A minibinder against cobyric acid synthase

We start with a helical minibinder of 77 residues, lying against the cobBQ-type glutamine amidotransferase domain of cobyric acid synthase from Saccharophagus degradans. Every structure and outcome here is computed, so take them as plausible predictions rather than measurements.

Here is the target: HLKIRVPVWQRISNHTDFDPLRLHPQVDFAFVGPGQSLEGADLIILPGTKNTIADLNFMRSQGWDTQLAKHLRYGGKVLGICGGLQMLGTALHDPHGIESPASSVNGLGYLDFETTFTQHKTLLNLQGELHINDKPVAISGYEIHAGLSTGPAFQRPIIYCEGQPEGCRSADDQIIATYWHGLFSQPSA

And here is the starting binder: SMVEMIALLVADVNIKFFERGKPLTKSRWESLVEIAKILKDKELKEIFKNDIEKMKKYKLSKEEKKYIKEIEKILNQ

Predicted structure:
């Protein structure tokens, strides 16, 4: 079976988006809780969170950062969604204390971008194309976030919405990331 | 389907890892076989078939050739 693991943050968001994976008979899906290991996966999905900085600290406290590095070293795939995308960058800045007291922290450092949290939240239903091996595949999703992510990593997007690029990927394509939620609830994809 | 898209994204990473000269573990080869079983959509299967064909350009071990034959058998069902 295809092994998919999702670490459970203390402030995890949108966890029901994973139901199509969790219920699929050919997918060995598990949420990974405190004290449990992320090792042995084909895909690790870093889910969304209501407090990215706090859950990045939590993730590190569980040693999941070290396990993620090992997963990547042995050819594993990573997908970061929303807050999970934000963790994968080089830095997170919360100058207005949106999530916690005003602070800046180092990200996991896998993707060359930084995130600054903003006071404005966006909610959009979206249609677009996911590019797999340069082949477009129709997808839908929705975007809910409070933050602006910028950096060279976004020169390699994974989704196009009305010609507008979204998301990013690592140079070796082992890591992909998007702000879009609900990817797994596609009626046609 | 969405599961098929995720499976193909995982396959893409495995294949690119292999193309960069890094051998796949047995577990990663077994994952490619499972992905072949997951794919039902003709367009997604064709993407995977093309990727598998690229792997055949490299020098393959006896065991790797066995996995590729198994994948091809499944994809051609």
């Amino acid at each position: 079976h295809l092994k998919i693991r999702v670490p459970v943050w203390q402030r995890i968001s949108n966890h029901t988006d994973f139901d199509p994976l969790r219920l699929h008979p050919q997918v060995d899906f598990a949420f990974v809780g405190p004290g449990q290991s992320l090792e042995g996966a084909d895909l690790i999905i870093l889910p969304g969170t209501k407090n990215t900085i706090a859950d990045l600290n939590f993730m590190r406290s569980q040693g999941w950062d070290t396990q993620l590095a090992k997963h990547l070293r042995y050819g594993g795939k990573v997908l970061g969604i929303c807050g999970g995308l934000q963790m994968l960058g080089t830095a997170l800045h919360d100058p207005h204390g949106i999530e916690s007291p005003a602070s800046s922290v180092n990200g996991l450092g896998y993707l060359d971008f930084e995130t600054t949290f903003t006071q404005h939240k966006t909610l959009l239903n979206l249609q677009g194309e996911l590019h797999i091996n340069d082949k477009p595949v129709a997808i839908s999703g929705y975007e809910i976030h409070a933050g602006l992510s910028t950096g060279p990593a976004f020169q390699r997007p994974i989704i196009y919405c009305e010609g507008q690029p979204e998301g990013c990927r690592s140079a070796d394509d082992q890591i992909i990331a998007t702000y879009w939620h609900g990817l797994f609830s596609q009626p046609s994809a | 389907s969405m599961v098929e898209m995720i499976a193909l994204l995982v396959a893409d990473v495995n294949i690119k890892f292999f193309e960069r000269g890094k051998p796949l573990t047995k577990s990663r080869w077994e994952s490619l076989v499972e992905i072949a079983k997951i794919l039902k959509d003709k367009e997604l299967k064709e993407i995977f078939k093309n990727d598998i064909e690229k792997m055949k350009k490299y020098k393959l071990s006896k065991e790797e050739k066995k996995y590729i034959k198994e994948i091809e058998k499944i994809l051609n069902q």

The binder's first helix makes most of the contacts. Its M2, M5, I6, L9 and V10 cover a hydrophobic surface that includes target L2, I132, V137 and F184, while its K16 pairs with target D173. From the second helix, R28 and S31 meet target D42, and the third helix touches target N133 and K135. We compare each design with the best so far, which I call the parent sequence.

We begin with M2→F and K16→A, and the design ranks lower. The phenylalanine keeps target F184 and trades Q186 for L130 and L183, but alanine cannot form the salt bridge to target D173. Losing that charge pair may outweigh the new hydrophobic contacts, though the two mutations are not tested separately.

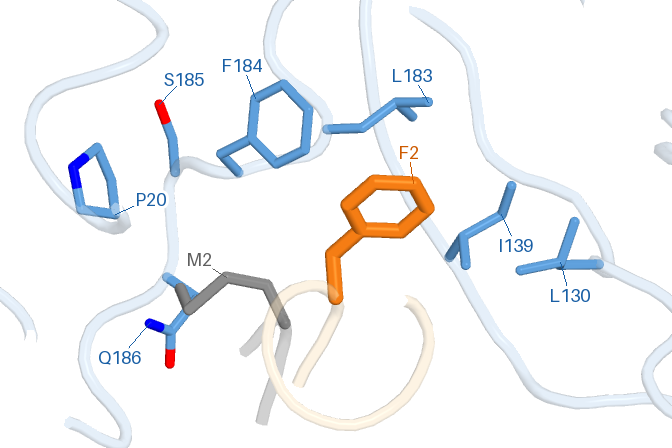
Binder M2→F near target L130, L183, F184 and Q186, with the old side chain gray, the new one orange and target residues blue. Only one of the repeated predictions is pictured each time, with dashes for its possible hydrogen bonds; the discussion ignores those that don't recur across predictions.

With R20→Y and I47→Y, the ranking hardly moves. Binder Y20 shifts a hydrogen bond from the backbone of target D172 to that of A171. Binder Y47 stays against target K135 and adds bonds to the backbone of I132 and N133. The extra contacts bring no evident benefit, and the parent sequence stays.

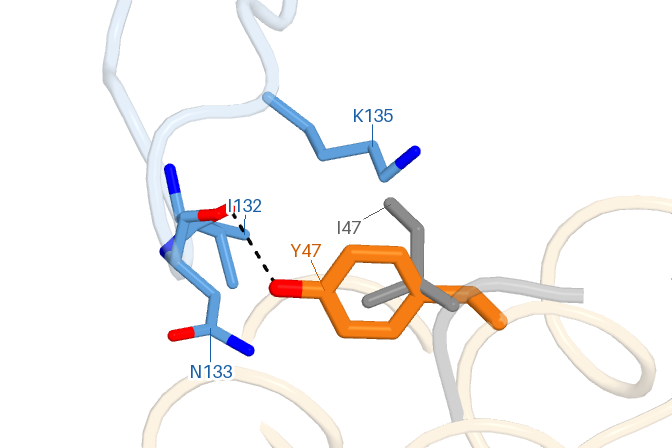
Binder I47→Y beside target I132, N133 and K135.

Next come A7→F and S31→N, a predicted loss. Where alanine only grazes target L2, phenylalanine rests on L2, H24 and V27, and binder N31 preserves the hydrogen bond to target D42. However, binder L9 and V10 lose target I176 and L43 respectively, so perhaps the ring nudges the first helix out of place.

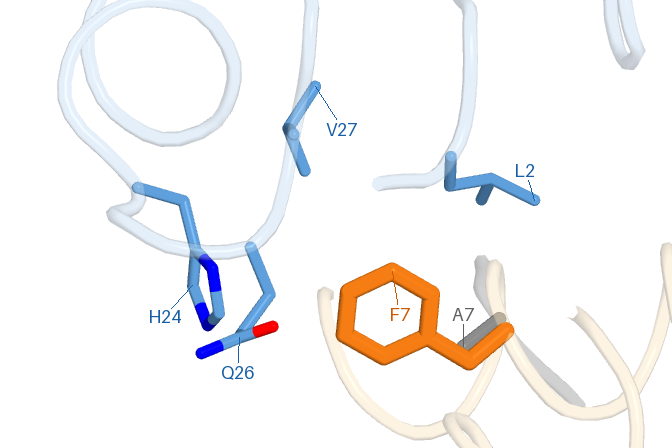
Binder A7→F among target L2, H24, Q26 and V27.

The design with M5→I and N14→L ranks slightly higher and becomes the parent sequence. Methionine reaches target I132, V137, I139 and A189, whereas isoleucine keeps only V137. Binder L14 sits more fully against target G75. A shorter, less flexible side chain at position 5 may be easier to seat, but either mutation could be responsible.

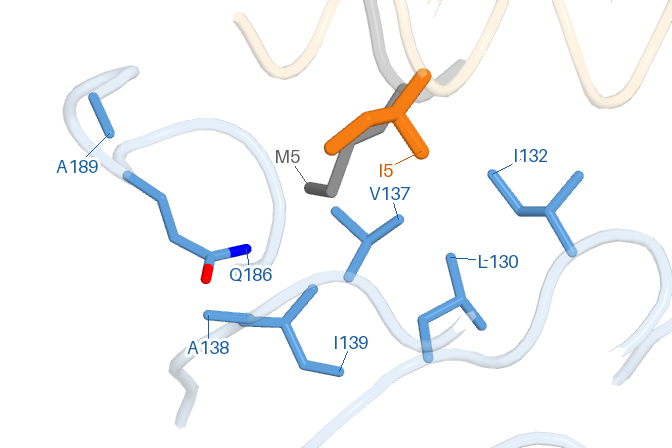
Binder M5→I near target I132, V137, I139 and A189.

Now take V13→S with the reversal L14→N: a large predicted gain, and both carry forward. Serine keeps target K77 but releases Q174, and binder N14 again only brushes target G75. Meanwhile binder L9 and V10 recover target I176 and L43, and binder R20 bonds to target Q174. My inference is that polar side chains suit this polar edge and let the hydrophobic part of the helix settle.

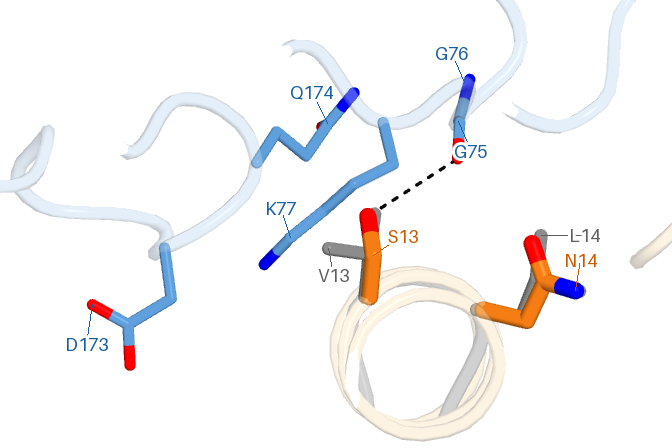
Binder V13→S and L14→N facing target G75, K77 and Q174.

Combining L9→Y and V10→W gives a design that ranks far lower. Tyrosine keeps target I132 and I176, leaves L130 and bonds to the backbone of D173. Tryptophan adds target I4 to L2, L43 and K77. Yet binder L8 loses target I132, and binder D12 loses its bond to target N133. Two large rings may be more than the centre of this interface can comfortably hold.

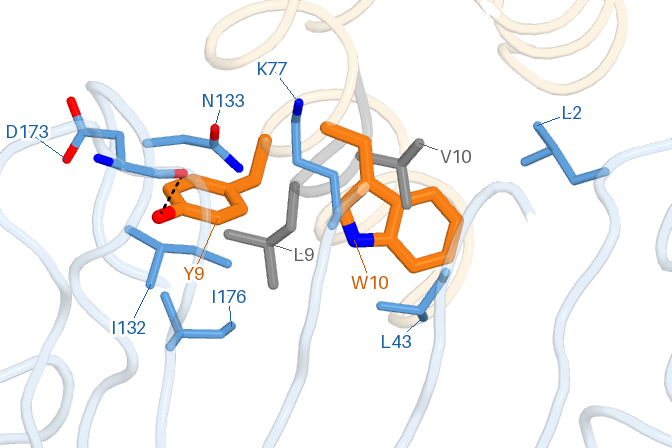
Binder L9→Y and V10→W with target L2, L43, K77, I132 and I176.

For L8→M and R28→Y, the result is a predicted loss. Methionine touches target I132 just as leucine does. Tyrosine bonds to the target backbone from Y74 to G76, but gives up arginine's bond to A41 and its salt bridge with D42. The missing charge is a likely cause, although binder I5 and I6 also lose hydrophobic contacts.

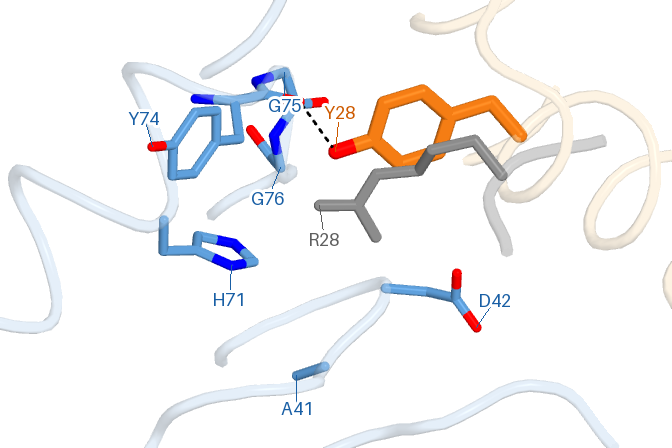
Binder R28→Y beside target A41, D42, Y74, G75 and G76.

In the third helix, L44→W and D51→L leave the ranking about level, so neither is kept. Tryptophan meets target V137, as the original leucine does, while binder L51 loses aspartate's hydrogen bond to target N133. This flank appears tolerant of change.

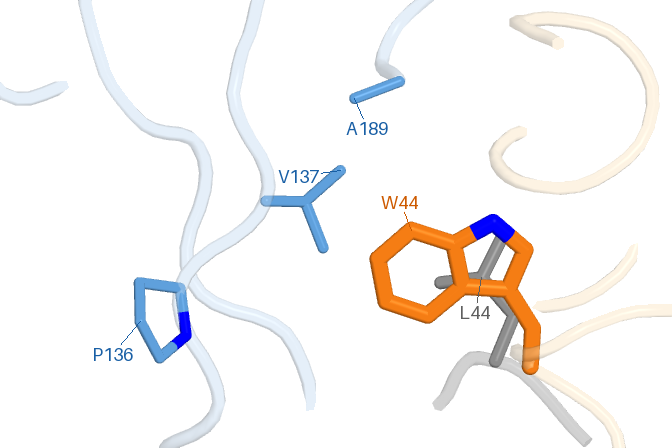
Binder L44→W near target P136, V137 and A189.

Then we have N14→H and I38→L, which roughly tie with the parent sequence and are set aside. Histidine turns a glancing contact with target G75 into a backbone hydrogen bond and adds a bond to D42. Leucine keeps target Q26 and swaps L2 for H24. The contacts do not explain why the added bonds bring no gain.

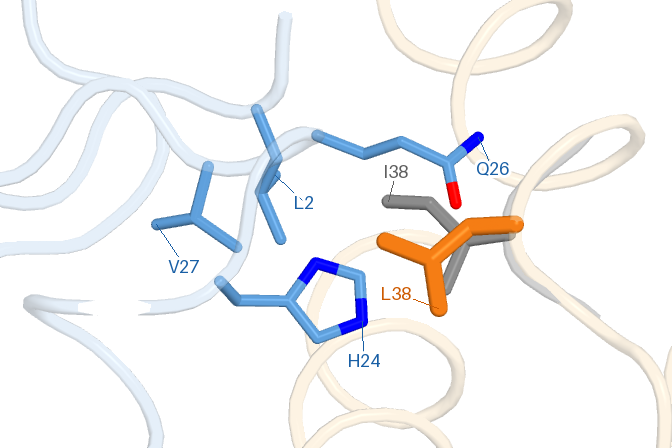
Binder I38→L among target L2, H24, Q26 and V27.

Mutations K16→R and S31→R bring a slight predicted loss. Binder R16 still bonds to target N133 but drops the salt bridge with D173. Binder R31 replaces serine's hydrogen bond to target D42 with a salt bridge, while approaching the positive target K3. Either the lost pairing or that repulsion could offset the new bridge.

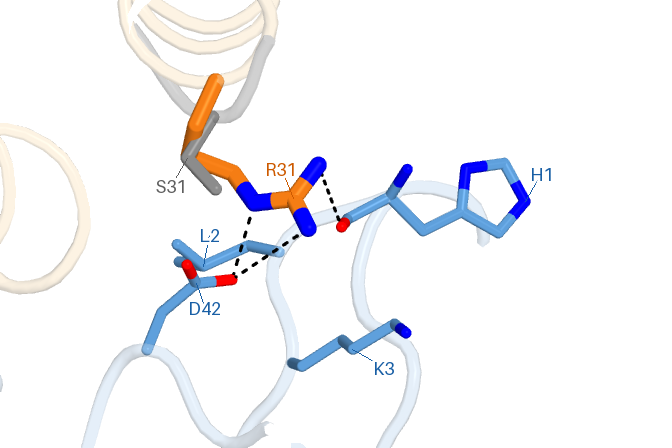
Binder S31→R next to target H1, L2, K3 and D42.

When R28→Y and S31→R come together, the design ranks lower. Tyrosine lies against target Y74 and G75, and the salt bridge to target D42 passes from binder position 28 to 31, again near target K3. An arginine at 31 seems a poor substitute for one at 28.

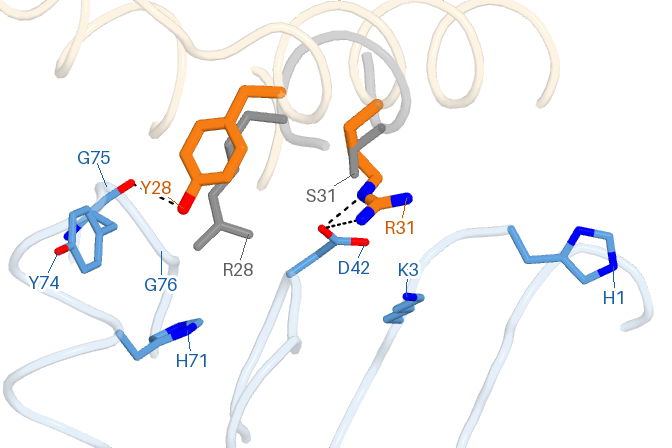
Binder R28→Y and S31→R with target K3, D42, Y74 and G75.

Back on the first helix, S13→N and R20→L yield a slight predicted gain, and both enter the parent sequence. Asparagine keeps target K77, reaches Q174 and bonds to the backbone of G75. Leucine gives up arginine's bonds to target D172 and Q174 and finds no lasting partner. Those bonds look dispensable, and the longer polar side chain at 13 may make up for them.

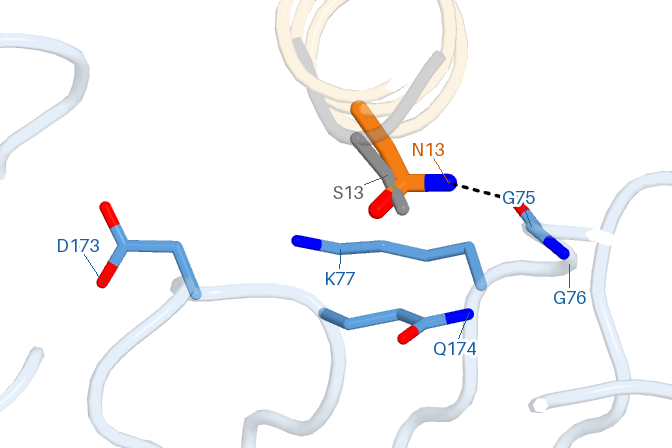
Binder S13→N facing target G75, K77 and Q174.

Restoring earlier residues through I5→M and N13→S makes the design rank lower. Methionine spreads beyond target V137 to L130, I132 and I139, while binder L9 loses target L130. Serine retains only target K77. Methionine may compete with L9 for room, or the lost bond to target G75 may be what matters.

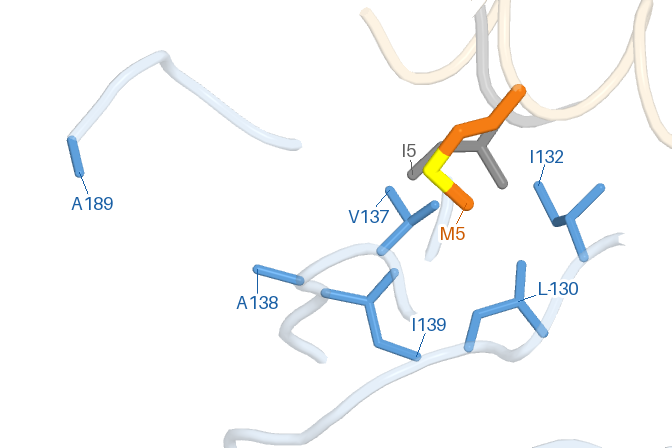
Binder I5→M near target L130, I132, V137 and I139.

With L9→D and E34→Q, there is little predicted change, and the parent sequence stands. Aspartate leaves target L130 and I176, keeps I132 and forms a salt bridge with K77. Glutamine rests on target H1 as glutamate does. The charge pair plausibly compensates for the lost hydrophobic contact.

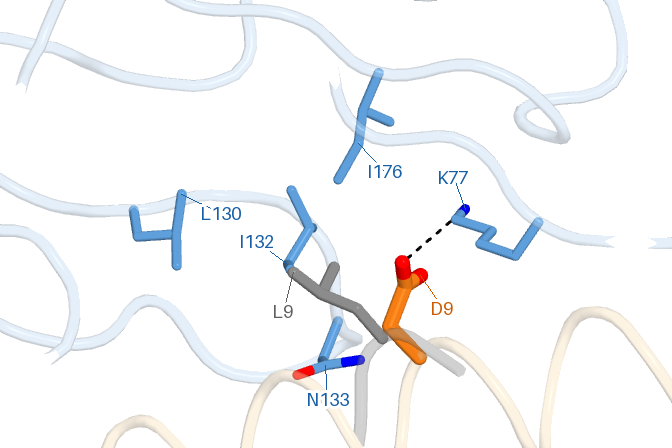
Binder L9→D among target K77, L130, I132 and I176.

The best design overall is therefore the one produced by S13→N and R20→L. It differs from the start by M5→I, V13→N and R20→L, ranks far higher, and has a confidently predicted interface.

Its sequence is: SMVEIIALLVADNNIKFFELGKPLTKSRWESLVEIAKILKDKELKEIFKNDIEKMKKYKLSKEEKKYIKEIEKILNQ

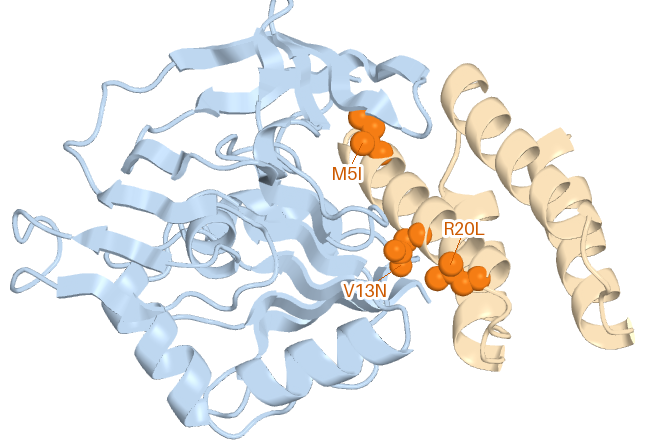
The final complex, with the target pale blue, the binder pale orange and the side chains changed by M5→I, V13→N and R20→L as orange spheres.

So what does this target want? Since the mutations come in pairs, preferences at single positions remain inferences. The predictions favor a first helix that lays aliphatic side chains at 2, 3, 5, 6, 9 and 10 across target L2, L21, L43, I132, V137 and F184. They lean toward isoleucine at binder position 5 and a small polar residue at 13, beside target G75 and K77. They also favor keeping binder K16 paired with target D173, and binder R28 and S31 with target D42.

Binder positions 20, 44, 47 and 51 seem more forgiving, and even 9 accepts an aspartate that pairs with target K77. The predictions discourage adding aromatic bulk along the first helix's hydrophobic face, especially at 9 and 10 together, giving up either salt bridge, or placing a positive charge near target K3.